An arginine on a helix of the target, a DUF5063 domain-containing protein from Actinomycetes, stood out in this site. In the starting antibody Fv, aromatic rings from the heavy chain (HC) lay against it, while the light chain (LC) reached over nearby loops.

Target sequence: MSEDLTEFTAEIADQVESFIIAVTEVARGEAPDQAVSMLLLEVSQLLLAGGRLGAIVDVIPEERFEPDVGPDPDVDDLRERLAKLLAPIDTYTEVFDPYDPTVEPMTCRLSDDLADVVADLMHGLQHYRAGRPSEALWWWQFSYLANWGSTASAALRALQSVVAHVRLDAADSAEEFGESR

Starting design: VH: EVQLQESGPSLVKPSQTLSLTCSVTGDSFLRQYWSWIRKFPGNKLEYMGYIWLDIDIYYHPSLKSRISITRDTSKNQYYLQLNSVTTEDTATYYCASNGLEVWGAGTTVTVSS VL: DIVLTQSPATLSVTPGDSVSLSCRASQSVSSYLHWYQQKSHESPRLLIKYASTLESGIPSRFSGSGSGTDFTLSINSVETEDFGMYFCQQSYSFPYTFGGGTKLEIK

Structure prediction before any mutation:
Amino acid sequence: MSEDLTEFTAEIADQVESFIIAVTEVARGEAPDQAVSMLLLEVSQLLLAGGRLGAIVDVIPEERFEPDVGPDPDVDDLRERLAKLLAPIDTYTEVFDPYDPTVEPMTCRLSDDLADVVADLMHGLQHYRAGRPSEALWWWQFSYLANWGSTASAALRALQSVVAHVRLDAADSAEEFGESR
Amino acid sequence: EVQLQESGPSLVKPSQTLSLTCSVTGDSFLRQYWSWIRKFPGNKLEYMGYIWLDIDIYYHPSLKSRISITRDTSKNQYYLQLNSVTTEDTATYYCASNGLEVWGAGTTVTVSS
Amino acid sequence: DIVLTQSPATLSVTPGDSVSLSCRASQSVSSYLHWYQQKSHESPRLLIKYASTLESGIPSRFSGSGSGTDFTLSINSVETEDFGMYFCQQSYSFPYTFGGGTKLEIK
């Protein structure tokens, strides 16, 4: 793997690791008033990394067969904690492929989105920690295009909408009082 | 710099549960996966498993039915629990950092009536 | 499980000798092979990672070579502090496995 791709892979790995740590810590529920803003920031930073992955040529892994990474991550507890934390805003509506004319709006959950993104990212991180950076970069790029890129994008839109709704509702309430006075 | 120290009982009876604690000092507890390794009499080493956060846990297949590795981030500790021990579980138990770069001092556990 | 076979089981040398320790894997582990030293009453110490990368703080008299199935740890001019056990370990596939060890002892 080229020297430029080696450094790039290390940067992506750091961003992936930071995202997983941040989501896991937010899910503990110790700062619930800050959860939405923290998740919005973390998803935004992850999607910047995703955009960088989408901007490079297709990564070719070094091994003919994908080496063993161990068991699949178990994100069920993470999903449950996020569902409890985000309960008032967990469910939202999204269209995942705006270029597929047959796709209908579907019900989504932020808790599922975030847990599923963590699971995808973790697979690449398992390669990276085992000393296989080319396999890690290949996996993150492939899974960005195939899954977590669209999932994180939907979560980003939902989180931004929550922030906007809260901020604009506060402004509307102030305007209503002004009319009655 | 990361430092690790195992603690727990040195003698456990057969059929009981072996419980060990690894105390971690230094930065990076959340940034590393933490392993347990044991060394049997006769110098045979066995990689038992690892944990990173609550979501990335591996167990050696021969131990999968009776091993549990957990953590408490607030105490910078992670734990080994091995159920239904036999005399064949007599070993020196080590905790180790990412890539097995830093090892604890080890704690010898004897399983005996 | 990937079996790692170390040879010789015991190697008796005089300080100043140069030595080579062998580790052979039952199947290819690519470059995912690591070397550890364990002295009496101490925990293992990582010497070489990924077949040939010297761990920080390890003297330059230690070196590693090989890939696939055949790996060598070399010690140029053995010092008295080098006597002890040496283990190889693979991280190519789970379960990670260790070799049976080579004892380096004073002649």

All structures and outcomes described here came from computation, and none was measured in an experiment. Numbering runs sequentially along each chain rather than by an antibody scheme, and binder residues carry an HC or LC label.

That arginine was target R129, met by HC Y33 and HC W52. Nearby lay the target's hydrophobic patch of I20, I21, M122 and L125 and its acidic pair, D14 and E17. Each mutant was compared with the parent, meaning the best design up to that point.

## Mutant 1: HC Y58N

The swap HC Y58N, in CDR-H2, was predicted to weaken binding. The tyrosine had rested against P71 in a target loop, and the mutant could not be placed on the target with confidence. Aromatic rings pair well with proline, so the small, polar asparagine probably gave up useful packing.

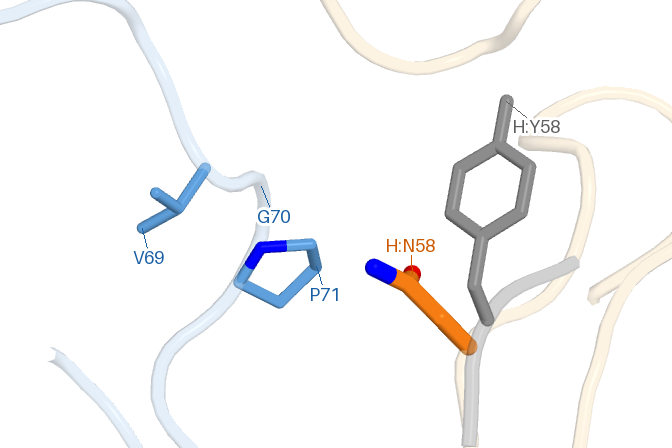
HC Y58N is shown with the old side chain in gray, the new one in orange, and target V69, G70 and P71 in blue. Here and below, any dashes link polar atoms that lie close in one sampled model; a bond that most other predictions lack is treated as absent in the text.

## Mutant 2: LC Y92N

With LC Y92N, in CDR-L3, predicted binding was improved. The tyrosine had only grazed target E63, P67, D68 and R132, whereas the asparagine made a backbone hydrogen bond to target R132. The smaller side chain may have let the loop settle closer to the arginine. This mutant became the parent.

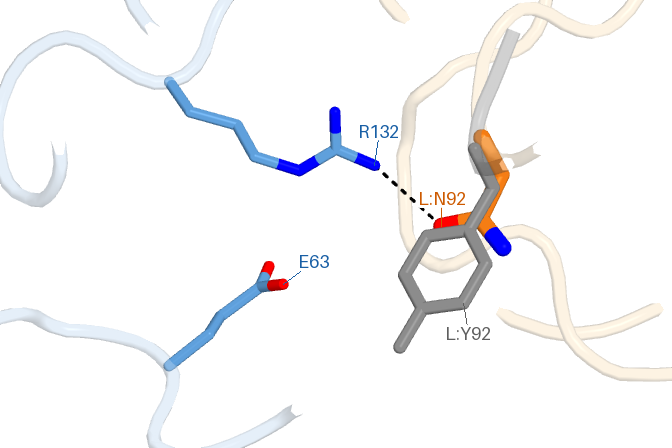
LC Y92N is shown beside target E63 and R132.

## Mutant 3: HC Y50F and LC Y32W

Pairing HC Y50F in CDR-H2 with LC Y32W in CDR-L1 put the mutant far behind in the prediction. HC Y50 had brushed target V69, P71 and Q126, while LC Y32 had lain against target G131 and R132. No reliable pose emerged afterward. Tryptophan may have been too bulky for that loop, but its effect could not be separated from the loss of the HC hydroxyl.

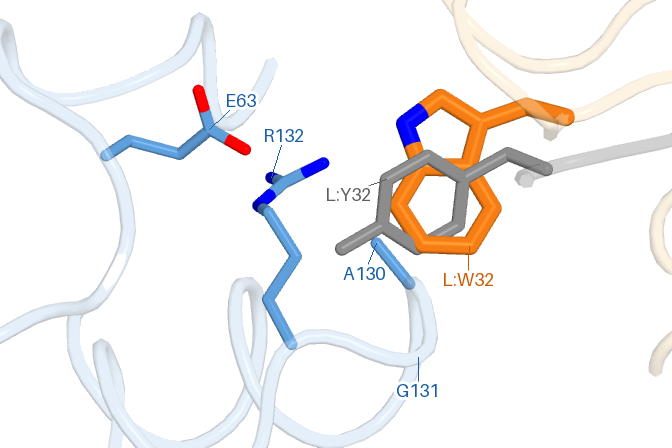
LC Y32W appears with target E63, A130, G131 and R132.

## Mutant 4: LC Y32E

On its own, LC Y32E was predicted to impair binding severely. Glutamate might seem a natural partner for target R132, yet the mutant found no convincing placement. The ring's broad contact with target G131 and R132 was apparently worth more than an opposite charge.

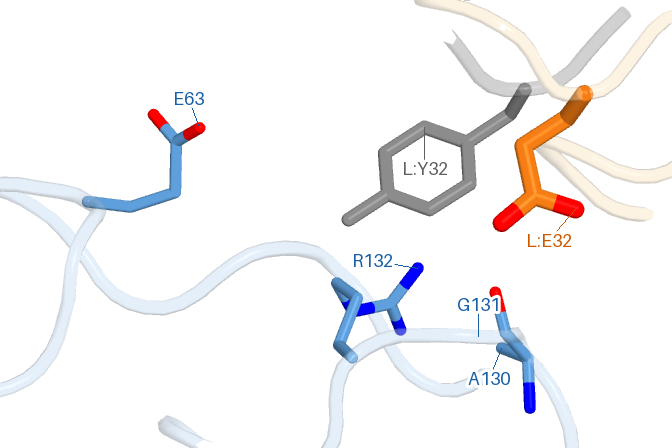
LC Y32E is drawn near target E63, A130, G131 and R132.

## Mutant 5: HC L30P and LC S91A

Predicted binding was greatly reduced by HC L30P in CDR-H1 together with LC S91A in CDR-L3. The leucine had leaned on target I21 and E25, the serine had skimmed target R132, and the mutant's position was uncertain. Proline restricts the backbone and could have distorted CDR-H1, although neither swap was tested alone.

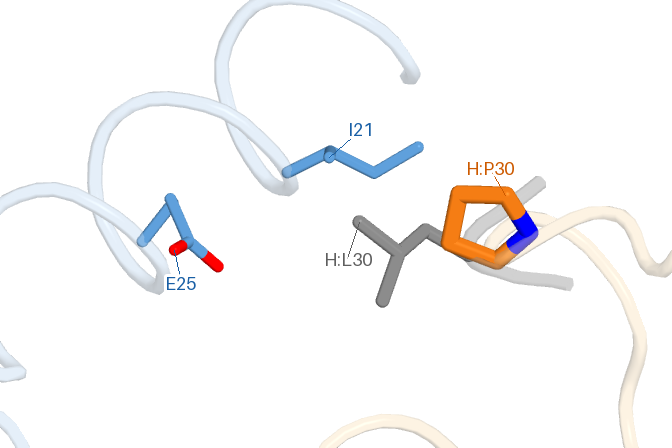
HC L30P is shown with target I21 and E25.

## Mutant 6: HC L30V and HC R31N

The neighboring CDR-H1 swaps HC L30V and HC R31N came out far behind in the prediction. Alongside the leucine's packing, HC R31 had formed salt bridges with target D14 and E17, touched target I21, and hydrogen-bonded through its backbone to target R129. The mutant had no dependable pose. Asparagine lacks the reach and charge for those salt bridges, a plausible cause, but the shorter valine may also have contributed.

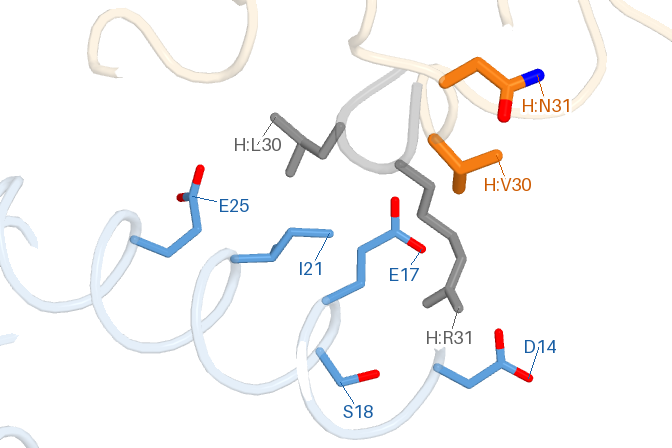
HC L30V and HC R31N appear with target D14, E17, S18, I21 and E25.

## Mutant 7: LC Y32F

LC Y32F was predicted to strengthen binding greatly. Phenylalanine lay against target G131 and R132 just as tyrosine had, so the contacts did not explain the gain. Taken with the glutamate result, it suggested that the ring was the useful part and that the hydroxyl carried a cost, perhaps from being partly buried without a partner. The swap was carried forward with LC Y92N.

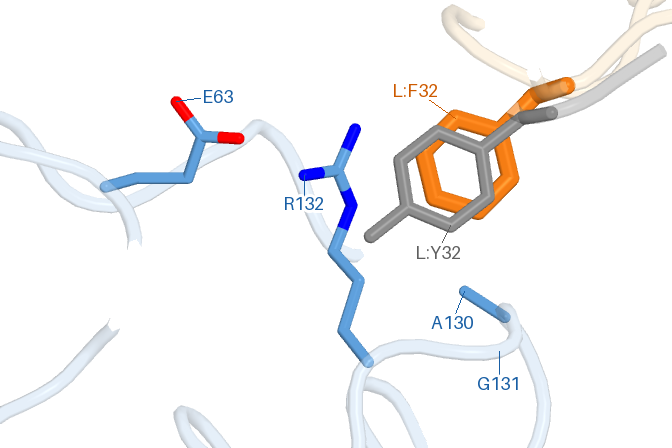
LC Y32F is shown beside target E63, A130, G131 and R132.

## Mutant 8: LC F32T and LC Y96W

Combining LC F32T with LC Y96W in CDR-L3 sharply reduced predicted binding. Threonine lost the ring's hold on target G131 and R132, and neither residue at LC 96 made lasting contact with the target.

The heavy chain's contacts changed too. HC R31 gained packing against target I21 but lost its backbone bond to target R129, HC L53 left target T24, and HC D54 lost its salt bridge with target R81. HC R71 also came near the like-charged target R28. The whole Fv may have shifted, through either swap or both.

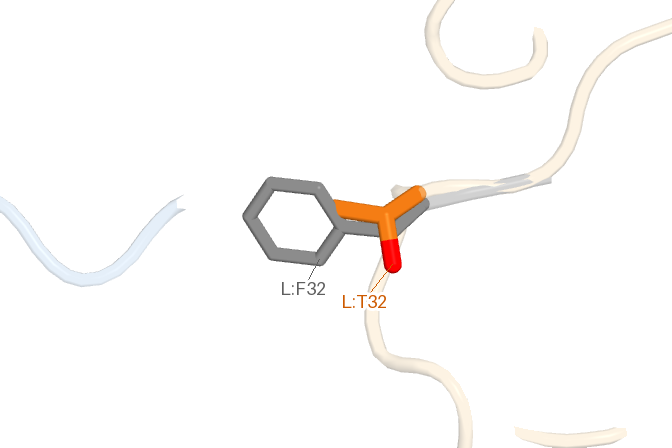
LC F32T is shown with the old binder laid onto the new pose and no target residue close enough to draw.

## Mutant 9: HC Y50L and HC I57V

The CDR-H2 pair HC Y50L and HC I57V was predicted to weaken binding substantially. Both original residues had only lightly touched target P71, with the tyrosine also grazing target Q126, yet the mutant could not be placed reliably. Such faint contacts did not account for the loss. One or both residues may have supported the loop's shape.

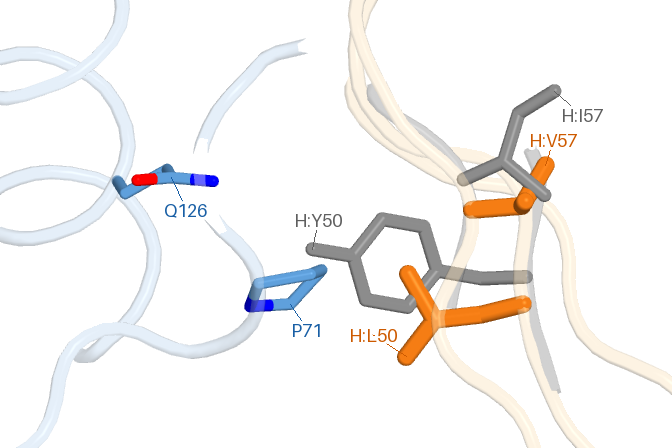
HC Y50L and HC I57V are laid onto the earlier design's pose, near target P71 and Q126.

## Mutant 10: HC Y33Q and HC W52F

The mutant carrying HC Y33Q in CDR-H1 and HC W52F in CDR-H2 came out ahead in the prediction. Glutamine kept only a glancing contact with target R129. Phenylalanine retained target M122, L125 and R129 but gave up the tryptophan's contacts with target E17, I20 and I21, while HC R31 gained packing against target I21.

The thinner contacts offered no clear explanation, though smaller side chains may have eased crowding around the target arginine. Both swaps entered the parent, with their separate contributions unknown.

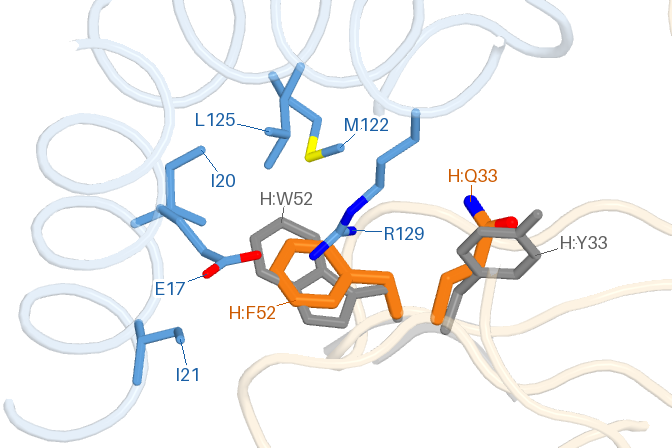
HC Y33Q and HC W52F appear among target E17, I20, I21, M122, L125 and R129.

## Mutant 11: LC Y50R

After the swap LC Y50R, in CDR-L2, predicted binding was much reduced. Tyrosine had rested on target G131, whereas arginine merely skirted target G131 and P133. LC S91 picked up packing with target A130 and hydrogen bonds to target A130 and R132. However, LC N92 lost its bond to target R132, and HC R31 no longer packed against target E17. A flat ring probably suited the exposed glycine better than a flexible, positive side chain near another arginine.

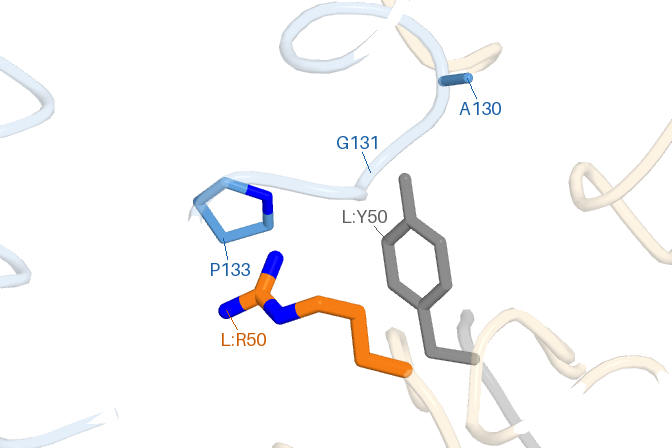
LC Y50R is drawn with target A130, G131 and P133.

## Mutant 12: HC Q32F

HC Q32F, in CDR-H1, fell far behind the parent in the prediction. The glutamine had scarcely reached target R129, and the mutant gave no trustworthy pose. With so little direct contact to lose, the bulky ring may instead have disturbed the loop that presented HC R31.

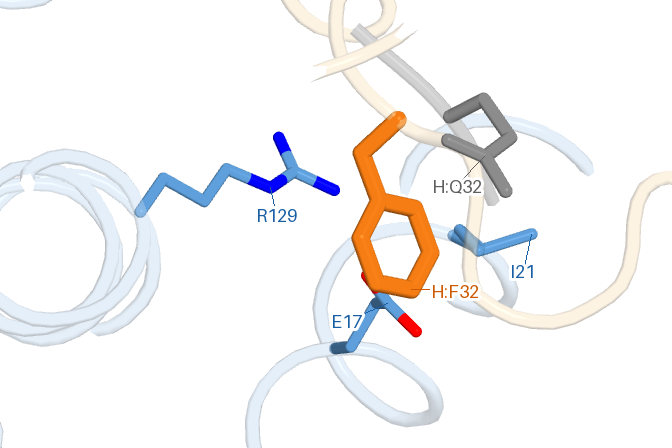
HC Q32F is laid onto the earlier design's pose, beside target E17, I21 and R129.

## Mutant 13: HC I55L

The CDR-H2 swap HC I55L was predicted to impair binding heavily. Isoleucine had nestled against target V75 and M122 while its backbone hydrogen-bonded to that of target D74. With leucine, the binding arrangement became uncertain. The two side chains are the same size but branch at different carbons, so isoleucine's shape may have been needed to satisfy the packing and backbone pairing together.

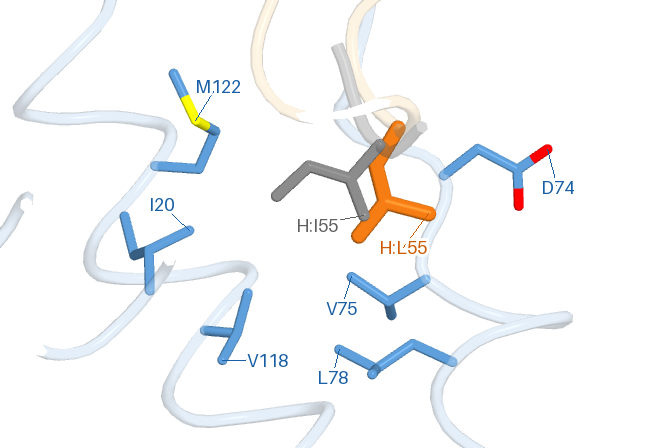
HC I55L is laid onto the earlier design's pose, among target I20, D74, V75, L78, V118 and M122.

## Mutant 14: HC F52Y and LC S31K

Together, HC F52Y and the CDR-L1 swap LC S31K were predicted to improve binding. Tyrosine kept the ring's contacts with target M122, L125 and R129 and added hydrogen bonds to target E17 and R129. LC 31 had no persistent target contact before or after.

Elsewhere, HC L53 traded target T24 for M122, and LC F94 gained a backbone hydrogen bond to target D68. HC L30 lost contact with target E25, and HC D54 lost its salt bridge with target R81. The new hydroxyl offered a plausible explanation, but an indirect effect of the lysine could not be excluded. Both swaps were kept.

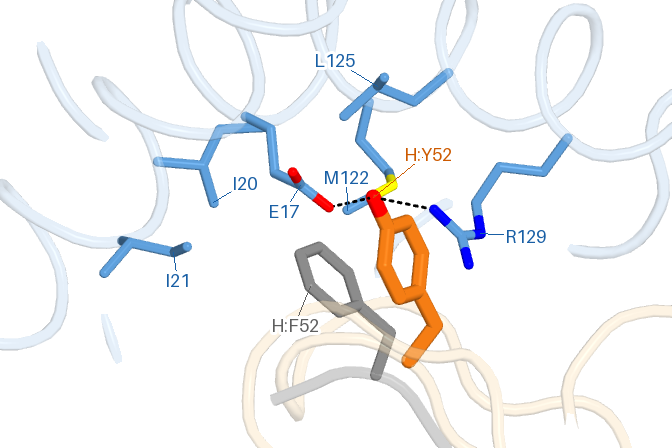
HC F52Y is shown among target E17, I20, I21, M122, L125 and R129.

## The resulting design

Mutant 14 was the best design overall, carrying HC Y33Q, HC W52Y, LC S31K, LC Y32F and LC Y92N. It came out far ahead of the start in the prediction, and its interface was modelled with confidence.

Final design: VH: EVQLQESGPSLVKPSQTLSLTCSVTGDSFLRQQWSWIRKFPGNKLEYMGYIYLDIDIYYHPSLKSRISITRDTSKNQYYLQLNSVTTEDTATYYCASNGLEVWGAGTTVTVSS VL: DIVLTQSPATLSVTPGDSVSLSCRASQSVSKFLHWYQQKSHESPRLLIKYASTLESGIPSRFSGSGSGTDFTLSINSVETEDFGMYFCQQSNSFPYTFGGGTKLEIK

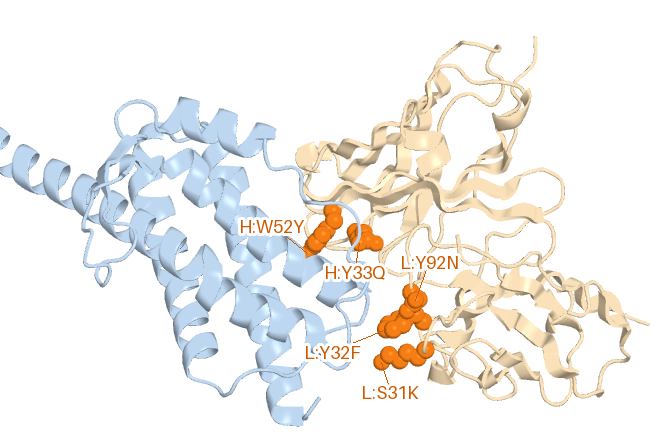
The final complex is shown with the target in pale blue, the binder in pale orange, and side chains that differ from the start as orange spheres.

## What this target wants

On the target's helices, the predictions favored a ring at HC 52 against M122, L125 and R129, with tyrosine also reaching E17. They favored a long, positive arginine at HC 31 for target D14 and E17, with leucines at HC 30 and HC 53 on the hydrophobic patch. HC D56, never varied, hydrogen-bonded to target Q126.

Along the target's loops, they favored isoleucine at HC 55 beside D74 and V75, and tyrosine at HC 58 on P71, while the untested LC F94 covered target D68 to G70. Around target G131 and R132, the preferred set was phenylalanine at LC 32, tyrosine at LC 50 and a small, polar asparagine at LC 92.

The predictions argued against replacing those light-chain rings with charged residues, adding bulk at HC 32, or moving the branch at HC 55. Swaps at HC 30, HC 31 and HC 50 also fared poorly, though only paired swaps tested them. Even positions with little target contact called for care, perhaps because they held the contacting loops in shape.